# Antibody Fv variants against a Halobacteriales TRAM domain-containing protein

The target was a TRAM domain-containing protein from Halobacteriales, possibly represented by a single domain. The binder was an antibody Fv.

Target sequence: MHGNTPYAGRPDEGETTSDRRRSVRRDLASVTASTRSLLTDDFVVGGEVTDGADGLSATVAVRPPVGQVVTVELAPEDLTGDLAPELAAGAALQVLNAPKGVPDHAS

Starting Fv: VH: EVQLVESGGGLVQPGRSLRLSCTASGFVFRLQKMSWVRQAPGKGLEWVAEIRSPSSTGHTEYAESVKGRFTISRDDSKSIVYLQMNSLRTEDTALYYCTRVHLEPSEDGSKTYQYMDVWGKGTTVTVSS VL: DIQMTQSPSSVSASVGDRVTITCRASQSINSNLNWYQQKPGKAPKLLIYAASTLQSGVPSRFSGSGSGTDFTLTISSLQPEDFASYFCQQAYSLPWTFGGGTKVEME

Backbone model:
């Protein structure tokens, strides 16, 4: 992990900020795809890489067809394969716990 | 049913310690940010501490009035949040609530809103000589 | 720290009245404002997040407005179950801070 900005960095200092962002996007894509595969297609799974106070951060969200969205903000090292089953379970639980026959605009 | 149940409150003398527990059920606990909010008798609400999830890194934040004295922690296998309160002072006397902090992405995903969407009934801490 | 100033501290009202509560932030918080209701002896309950978005299950007589520094909670026609205390809370930056509360009492 580089401690410098790209403005002052030497060419051969290894991974750049762009490389780290690309790596995090790849891990995010893997987690979102795995989460999507555990759910029916009426669930919407998305993710975003953001700049946080301590460096790069990721947000993963699963919007069920009814009920609350499930959203986590996490460090890049927490984008692991075991997250997908937990996100899927949390989102599916929203459907199971949703009130029957009372739709709202936030569902 | 989503529930938060606090315990561990009591009457203690200044300078002593207490540990509060909050047992969660009805949701995937490991995914959720959790916090403590307190309310002194007849007063308003004061945020105390929060612990982010997943908690493998232990990312925590504290109000300045409790920093260095209080420690928030979590046991994801038991779905419990703790608040270790050391060096208690009379001004720490309050009803302590455990809360779940929900994260809601904006429509375009550029922002994340947060709010305390589930609260426990609270546990009372009285610090008196 | 962002100070949240809430007014009035109390209001006496009758069933059917329109009640307006204001909240002012010491700096801009964009739309990162939440409103909570607390009945005597009970925990607070979320009513509104993001300044104007009603939480699921909250009656449509509640509405929120504002952005930046000035925010308003309105109860269009007060019901018996609405006699309670109301708190605003900013969620823009740590530490999260609450207004001092507004007690809505039966006249």
């Amino acid at each position: 992990m580089h401690g410098n900005t790209p403005y002052a960095g030497r060419p051969d200092e290894g991974e750049t900020t762009s490389d780290r962002r690309r790596s995090v996007r790849r891990d995010l894509a893997s987690v979102t795809a795995s989460t999507r595969s555990l759910l029916t297609d009426d669930f919407v799974v998305g993710g975003e890489v953001t700049d946080g106070a301590d460096g790069l951060s990721a947000t993963v969200a699963v919007r069920p067809p009814v009920g609350q969205v499930v959203t986590v903000e996490l460090a890049p090292e927490d984008l692991t394969g075991d997250l997908a089953p937990e996100l899927a379970a949390g989102a599916a639980l929203q459907v199971l716990n949703a009130p029957k026959g009372v739709p709202d605009h936030a569902s | 049913e989503v529930q938060l149940v606090e315990s561990g409150g009591g009457l203690v003398q200044p300078g002593r310690s207490l540990r509060l527990s909050c047992t969660a059920s009805g949701f995937v606990f490991r995914l959720q940010k959790m916090s403590w909010v307190r309310q002194a008798p007849g007063k308003g609400l004061e945020w105390v501490a929060e612990i982010r999830s997943p908690s493998s890194t232990g990312h925590t934040e504290y109000a300045e009035s409790v920093k260095g004295r209080f420690t928030i922690s979590r046991d994801d296998s038991k779905s419990i949040v703790y608040l270790q309160m050391n060096s208690l002072r009379t001004e720490d006397t309050a009803l302590y609530y455990c809360t779940r902090v929900h994260l809601e992405p904006s429509e375009d995903g550029s922002k994340t809103y947060q709010y305390m969407d589930v609260w426990g009934k609270g546990t009372t801490v009285t610090v008196s000589s | 720290d962002i100070q949240m100033t809430q007014s009035p501290s109390s209001v006496s009202a009758s069933v059917g009245d329109r009640v307006t509560i204001t909240c002012r932030a010491s700096q801009s918080i964009n739309s990162n404002l939440n409103w909570y209701q607390q009945k005597p002896g009970k925990a607070p309950k979320l009513l509104i997040y993001a300044a104007s978005t009603l939480q699921s299950g909250v009656p449509s007589r509640f509405s929120g407005s504002g952005s930046g520094t000035d925010f308003t909670l309105t109860i269009s026609s007060l019901q018996p179950e609405d006699f309670a205390s109301y708190f605003c809370q900013q969620a823009y930056s740590l530490p999260w801070t609450f207004g001092g509360g507004t007690k809505v009492e039966m006249e």

The site combined strands, including R63 and V70 to L74, with the loop residues Q68 and V69 and a helical region bearing acidic and nonpolar side chains. Numbering is sequential along each chain. Binder residues are marked heavy or light, and unmarked residues belong to the target.

All structures and effects were computed predictions, untested by experiment. Each mutant was made from, and compared with, the best design up to that point, called the reference.

## CDR-H1 and CDR-H3 along the strand

The heavy L31F mutant was predicted to bind less strongly than the reference. In CDR-H1, the leucine had rested against V72, E86 and L87, spanning strand and helix. Phenylalanine kept E86 and L87 but exchanged V72 for V70 and G90. The pose shifted, and D78 lost its hydrogen bond from heavy S56 while gaining contact with heavy T57. The ring may have been too bulky to fit without moving the antibody.

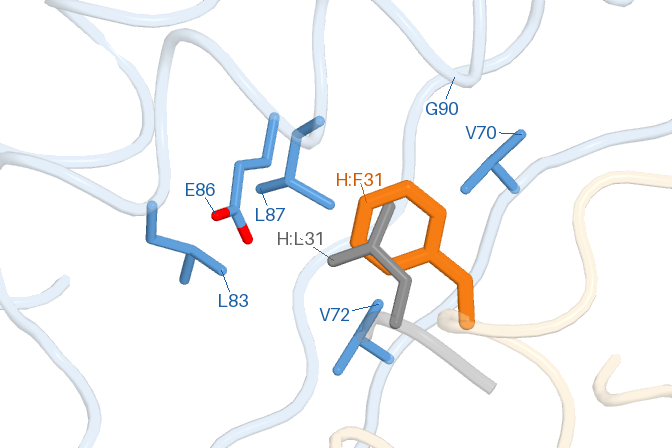
Heavy L31F near V70, V72, E86 and L87, with the old side chain gray, the new one orange and target residues blue. Each close-up shows one of several predicted models, with close polar atoms joined by dashes; the text goes by what most predictions agree on, which may be fewer bonds.

According to the model, heavy H102M probably lowered affinity sharply. This CDR-H3 histidine had lain against Q68 and V69, whereas the methionine mutant could not be placed reliably on the target. A flexible chain may have been a poor substitute for a flat, polar ring at this loop.

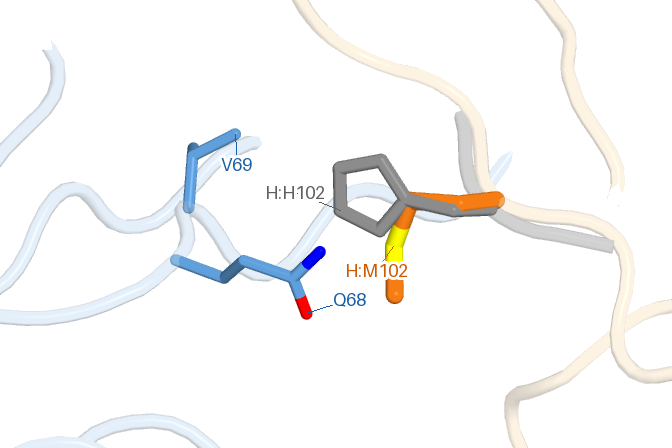
Heavy H102M laid onto the earlier pose, beside Q68 and V69.

The Fv carrying heavy L103G fell far short of the reference in predicted binding. The leucine had contacted T71 and E73 while its backbone hydrogen-bonded to T71. No dependable pose emerged with glycine, which removes the side chain and probably loosened the backbone that met the strand.

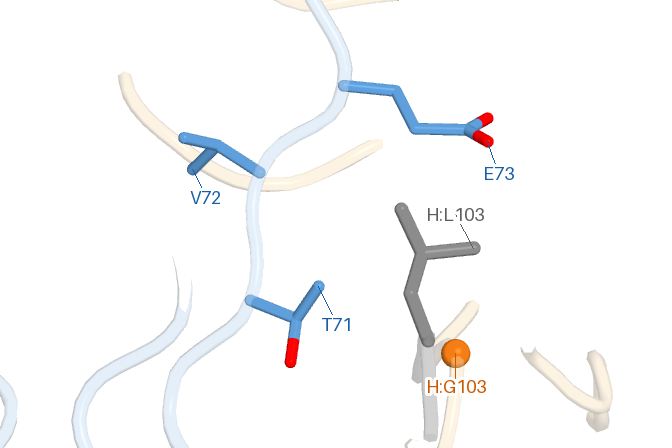
Heavy L103G laid onto the earlier pose, with T71, V72 and E73.

## CDR-H2 and the helical region

Heavy P54R was predicted to make the Fv bind better. The CDR-H2 proline had touched L74 and D78. Arginine instead formed salt bridges with D82 and E86, hydrogen-bonded to T80 and the D78 backbone, and lay against L83. Its long, positively charged side chain appeared to suit a patch where acids flank a leucine. This mutant replaced the starting design as the reference.

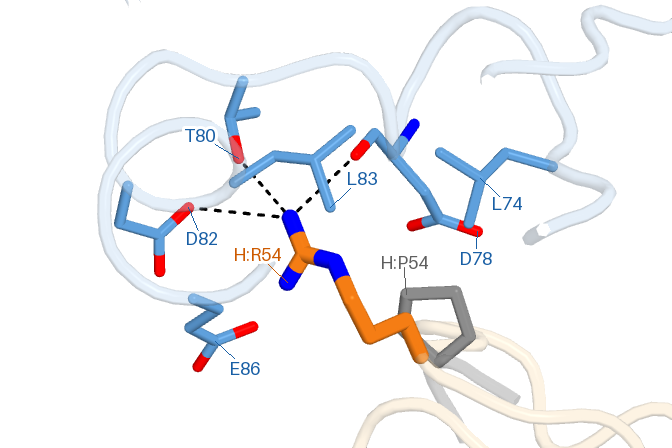
Heavy P54R among D78, T80, D82, L83 and E86.

After heavy L31F and heavy S55R were introduced together, predicted binding deteriorated greatly. Heavy L31 had contacted V72, E86 and L87, while heavy S55 had only grazed D78. The double mutant gave no trustworthy pose. Phenylalanine had already been unfavorable alone, but the share of each mutation in this larger loss could not be assigned.

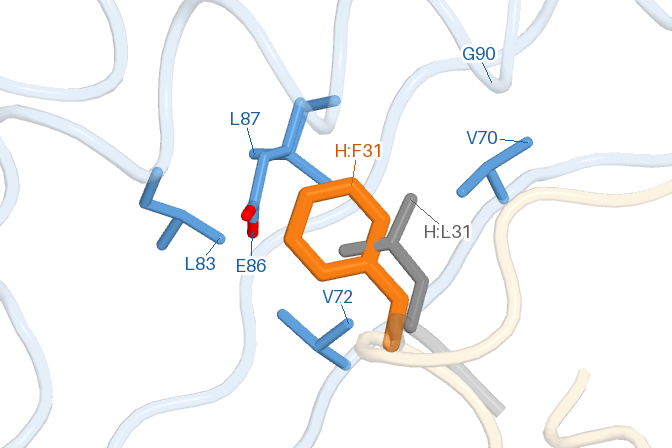
Heavy L31F from the double mutant, laid onto the earlier pose near V72, E86 and L87.

The mutant combining heavy R54Y with light N30S was predicted to bind more strongly than the reference. Tyrosine gave up the arginine's salt bridges, settled against L74 and L83, and hydrogen-bonded to the L83 backbone. Light position 30, in CDR-L1, had no persistent target contact with either residue. Covering both leucines with a ring was a plausible source of the gain, although neither mutation was tested alone. Both were carried forward.

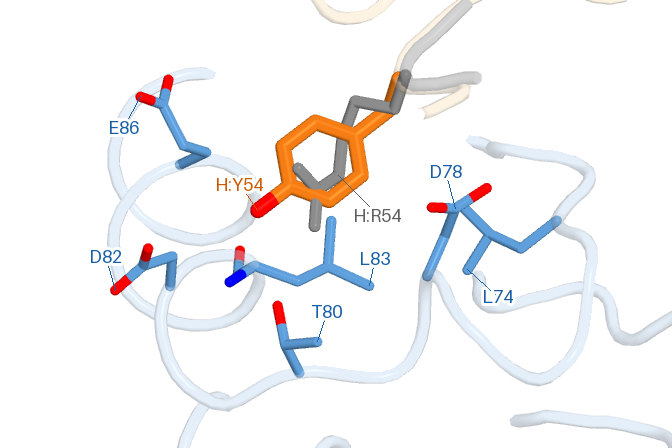
Heavy R54Y with L74, D82, L83 and E86.

## The CDR-H3 loop

Heavy P105G probably caused a large drop in affinity, by the model's estimate. Proline had sat against V69, whereas glycine only brushed T71. Heavy H102 also lost V69, and heavy Y54 lost its hydrogen bond to L83 while gaining contact with D78. These wider changes suggested that the rigid proline held the loop in shape as well as touching the target.

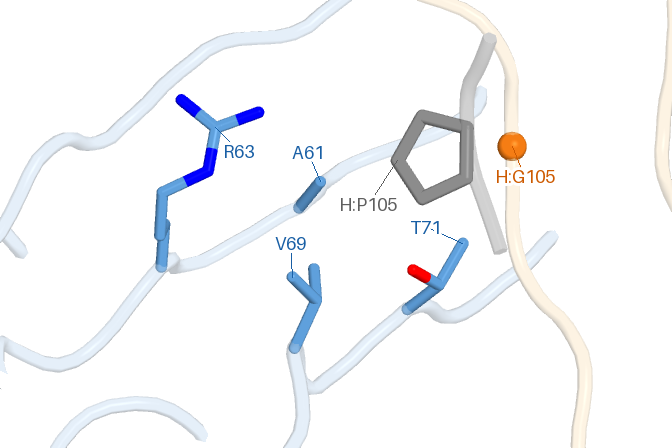
Heavy P105G near R63, V69 and T71.

The Fv carrying heavy Y113F roughly matched the reference in predicted binding. Neither ring engaged the target consistently, so removing the hydroxyl presumably changed little at the interface. The mutation was not retained.

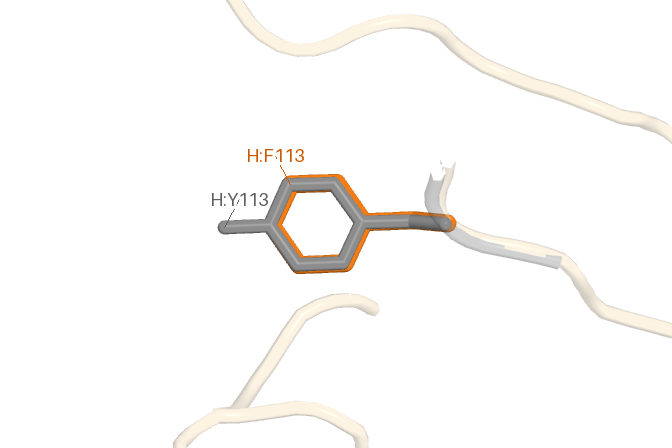
Heavy Y113F, with no target residue close enough to be drawn.

Heavy L103A made the Fv bind worse in the model. Leucine had contacted T71 and V72 in the reference; alanine still touched T71 but lacked the backbone hydrogen bond. The pose shifted, breaking the hydrogen bonds from heavy Y54 to L83 and from heavy S56 to D78. Heavy K33 now met E73 and heavy R52 hydrogen-bonded to S57, but heavy E50 approached the similarly charged E73. A methyl group seemed too small to keep the loop seated, and leucine was kept.

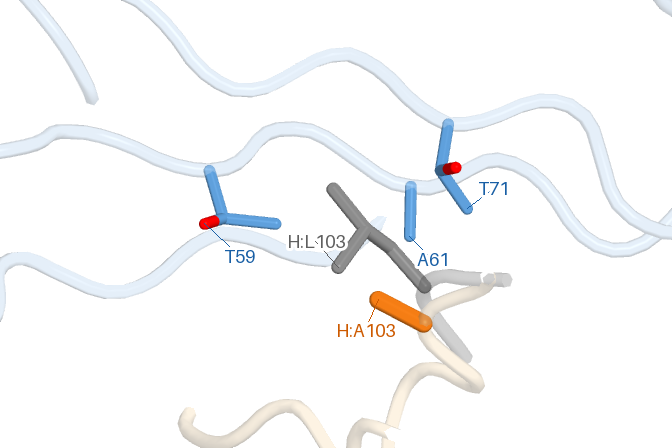
Heavy L103A near T59, A61 and T71, with the old binder laid onto the new pose.

## Heavy-chain loops across strand and helices

Predicted binding improved after heavy Q32Y. The CDR-H1 glutamine had made no lasting contact, and tyrosine only skimmed V70 and Q94. Elsewhere, heavy Y54 exchanged its hydrogen bond to the L83 backbone for packing and a hydrogen bond with E86. The benefit may have been indirect, since the new ring's faint contacts hardly explained it. This mutant became the reference.

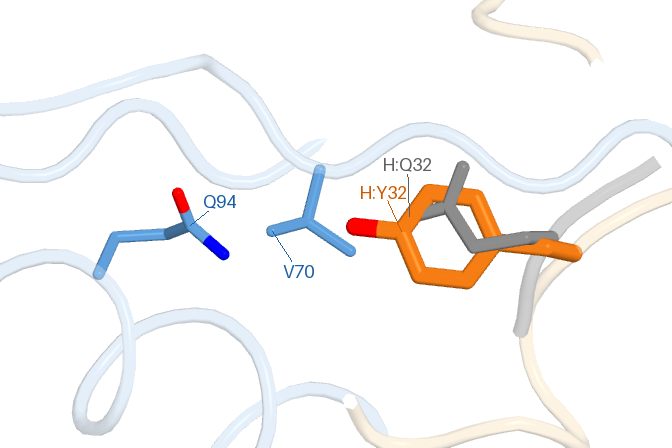
Heavy Q32Y beside V70 and Q94.

The heavy Y54V mutant was expected to bind about as strongly as the reference. Valine kept L83 but lost the tyrosine's contacts with L74 and E86. The salt bridge from heavy R30 to D82 also disappeared, while heavy L103 gained V72. Nonpolar contact with L83 may therefore have mattered more than the ring or its hydroxyl. Tyrosine stayed in the reference.

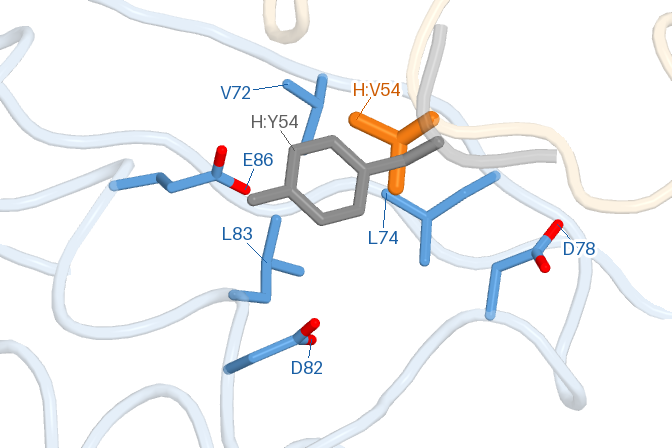
Heavy Y54V with L74, D82, L83 and E86.

The model indicated that heavy L103I probably weakened binding severely. Isoleucine touched T71, as leucine had, and also E73, but the backbone hydrogen bond to T71 was absent and the Fv took a different pose. Because the two residues are the same size, branching next to the backbone was the likely problem. The mutation was discarded.

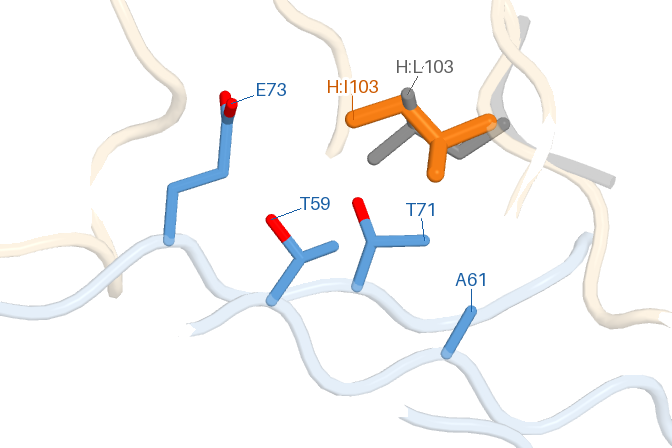
Heavy L103I near T59, T71 and E73, with the old binder laid onto the new pose.

With heavy S56R, the Fv was about level with the reference in computed binding. Serine had hydrogen-bonded to D78 through both backbone and side chain. Arginine kept the backbone bond, formed a salt bridge with D78, and lay along E77, hydrogen-bonding to its backbone. Heavy Y54 meanwhile lost its packing against E86. That loss, or the cost of ordering a long side chain, may have offset the additions. Serine was retained.

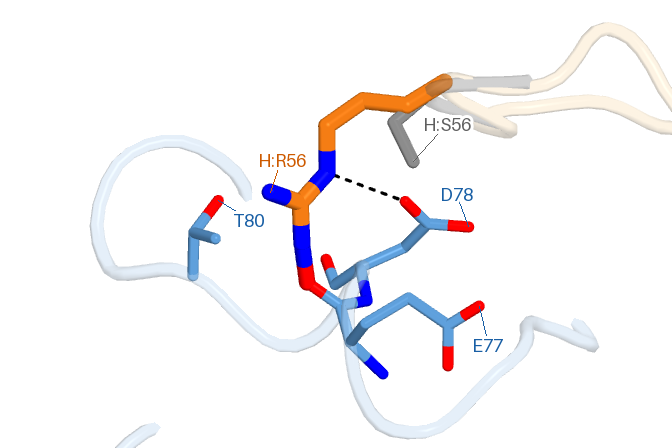
Heavy S56R beside E77, D78 and T80.

Heavy Y54K was predicted to make binding worse. Lysine preserved contact with L74 and L83 but lost E86 and, unlike the earlier arginine, formed no salt bridges. Since valine had lost E86 without evident cost, the penalty possibly came from an unpaired charge beside the leucines. The reference was unchanged.

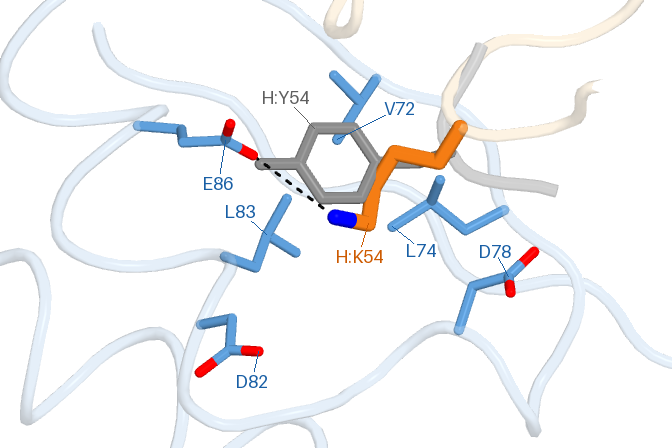
Heavy Y54K among L74, D82, L83 and E86.

Modelled binding remained comparable after heavy L31I. Isoleucine retained the leucine's contacts with V72, E86 and L87 and added V70. This position apparently accepted a differently branched aliphatic residue more readily than the larger phenylalanine. The mutation was not carried forward.

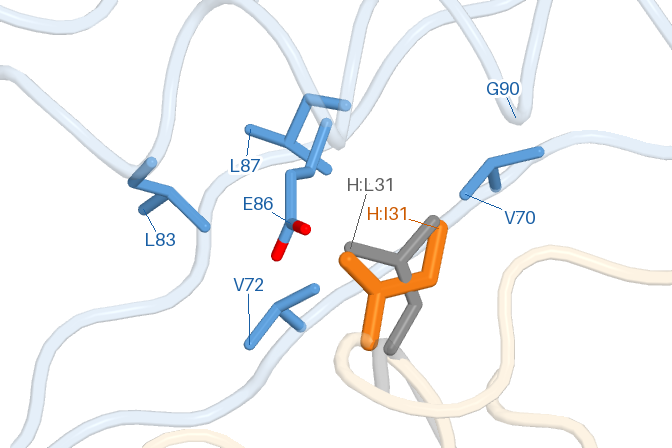
Heavy L31I with V70, V72, E86 and L87.

## The complete interface

The best design overall was the heavy Q32Y mutant, which also carried heavy P54Y and light N30S relative to the start. Its predicted binding was far better than that of the starting Fv, and its interface was modelled with confidence.

Final Fv: VH: EVQLVESGGGLVQPGRSLRLSCTASGFVFRLYKMSWVRQAPGKGLEWVAEIRSYSSTGHTEYAESVKGRFTISRDDSKSIVYLQMNSLRTEDTALYYCTRVHLEPSEDGSKTYQYMDVWGKGTTVTVSS VL: DIQMTQSPSSVSASVGDRVTITCRASQSISSNLNWYQQKPGKAPKLLIYAASTLQSGVPSRFSGSGSGTDFTLTISSLQPEDFASYFCQQAYSLPWTFGGGTKVEME

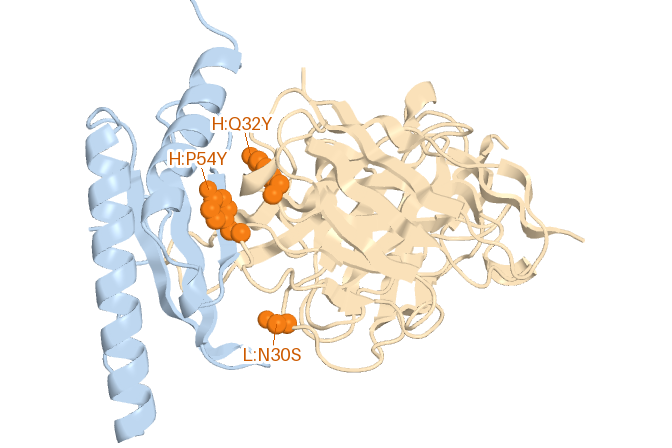
The final complex, with the target pale blue, the binder pale orange and side chains that differ from the start as orange spheres.

The predictions favored a binder that held the target's strand and adjoining loop through CDR-H3: histidine at heavy 102 against Q68 and V69, leucine at heavy 103 with its backbone bonded to T71, and proline at heavy 105 against V69 and T71. Every replacement tried at these positions lowered predicted binding. Salt bridges from heavy E104 to R63 and from heavy R30 to D82 and E86, along with heavy V28 against G90, were also present but were not probed by mutation.

Toward the helices, the predictions favored leucine or isoleucine at heavy 31, tyrosine over glutamine at heavy 32, tyrosine or valine against L83 at heavy 54, and serine or arginine bonded to D78 at heavy 56. They argued against phenylalanine at heavy 31, proline or lysine at heavy 54, methionine at heavy 102, small or β-branched residues at heavy 103, and glycine at heavy 105.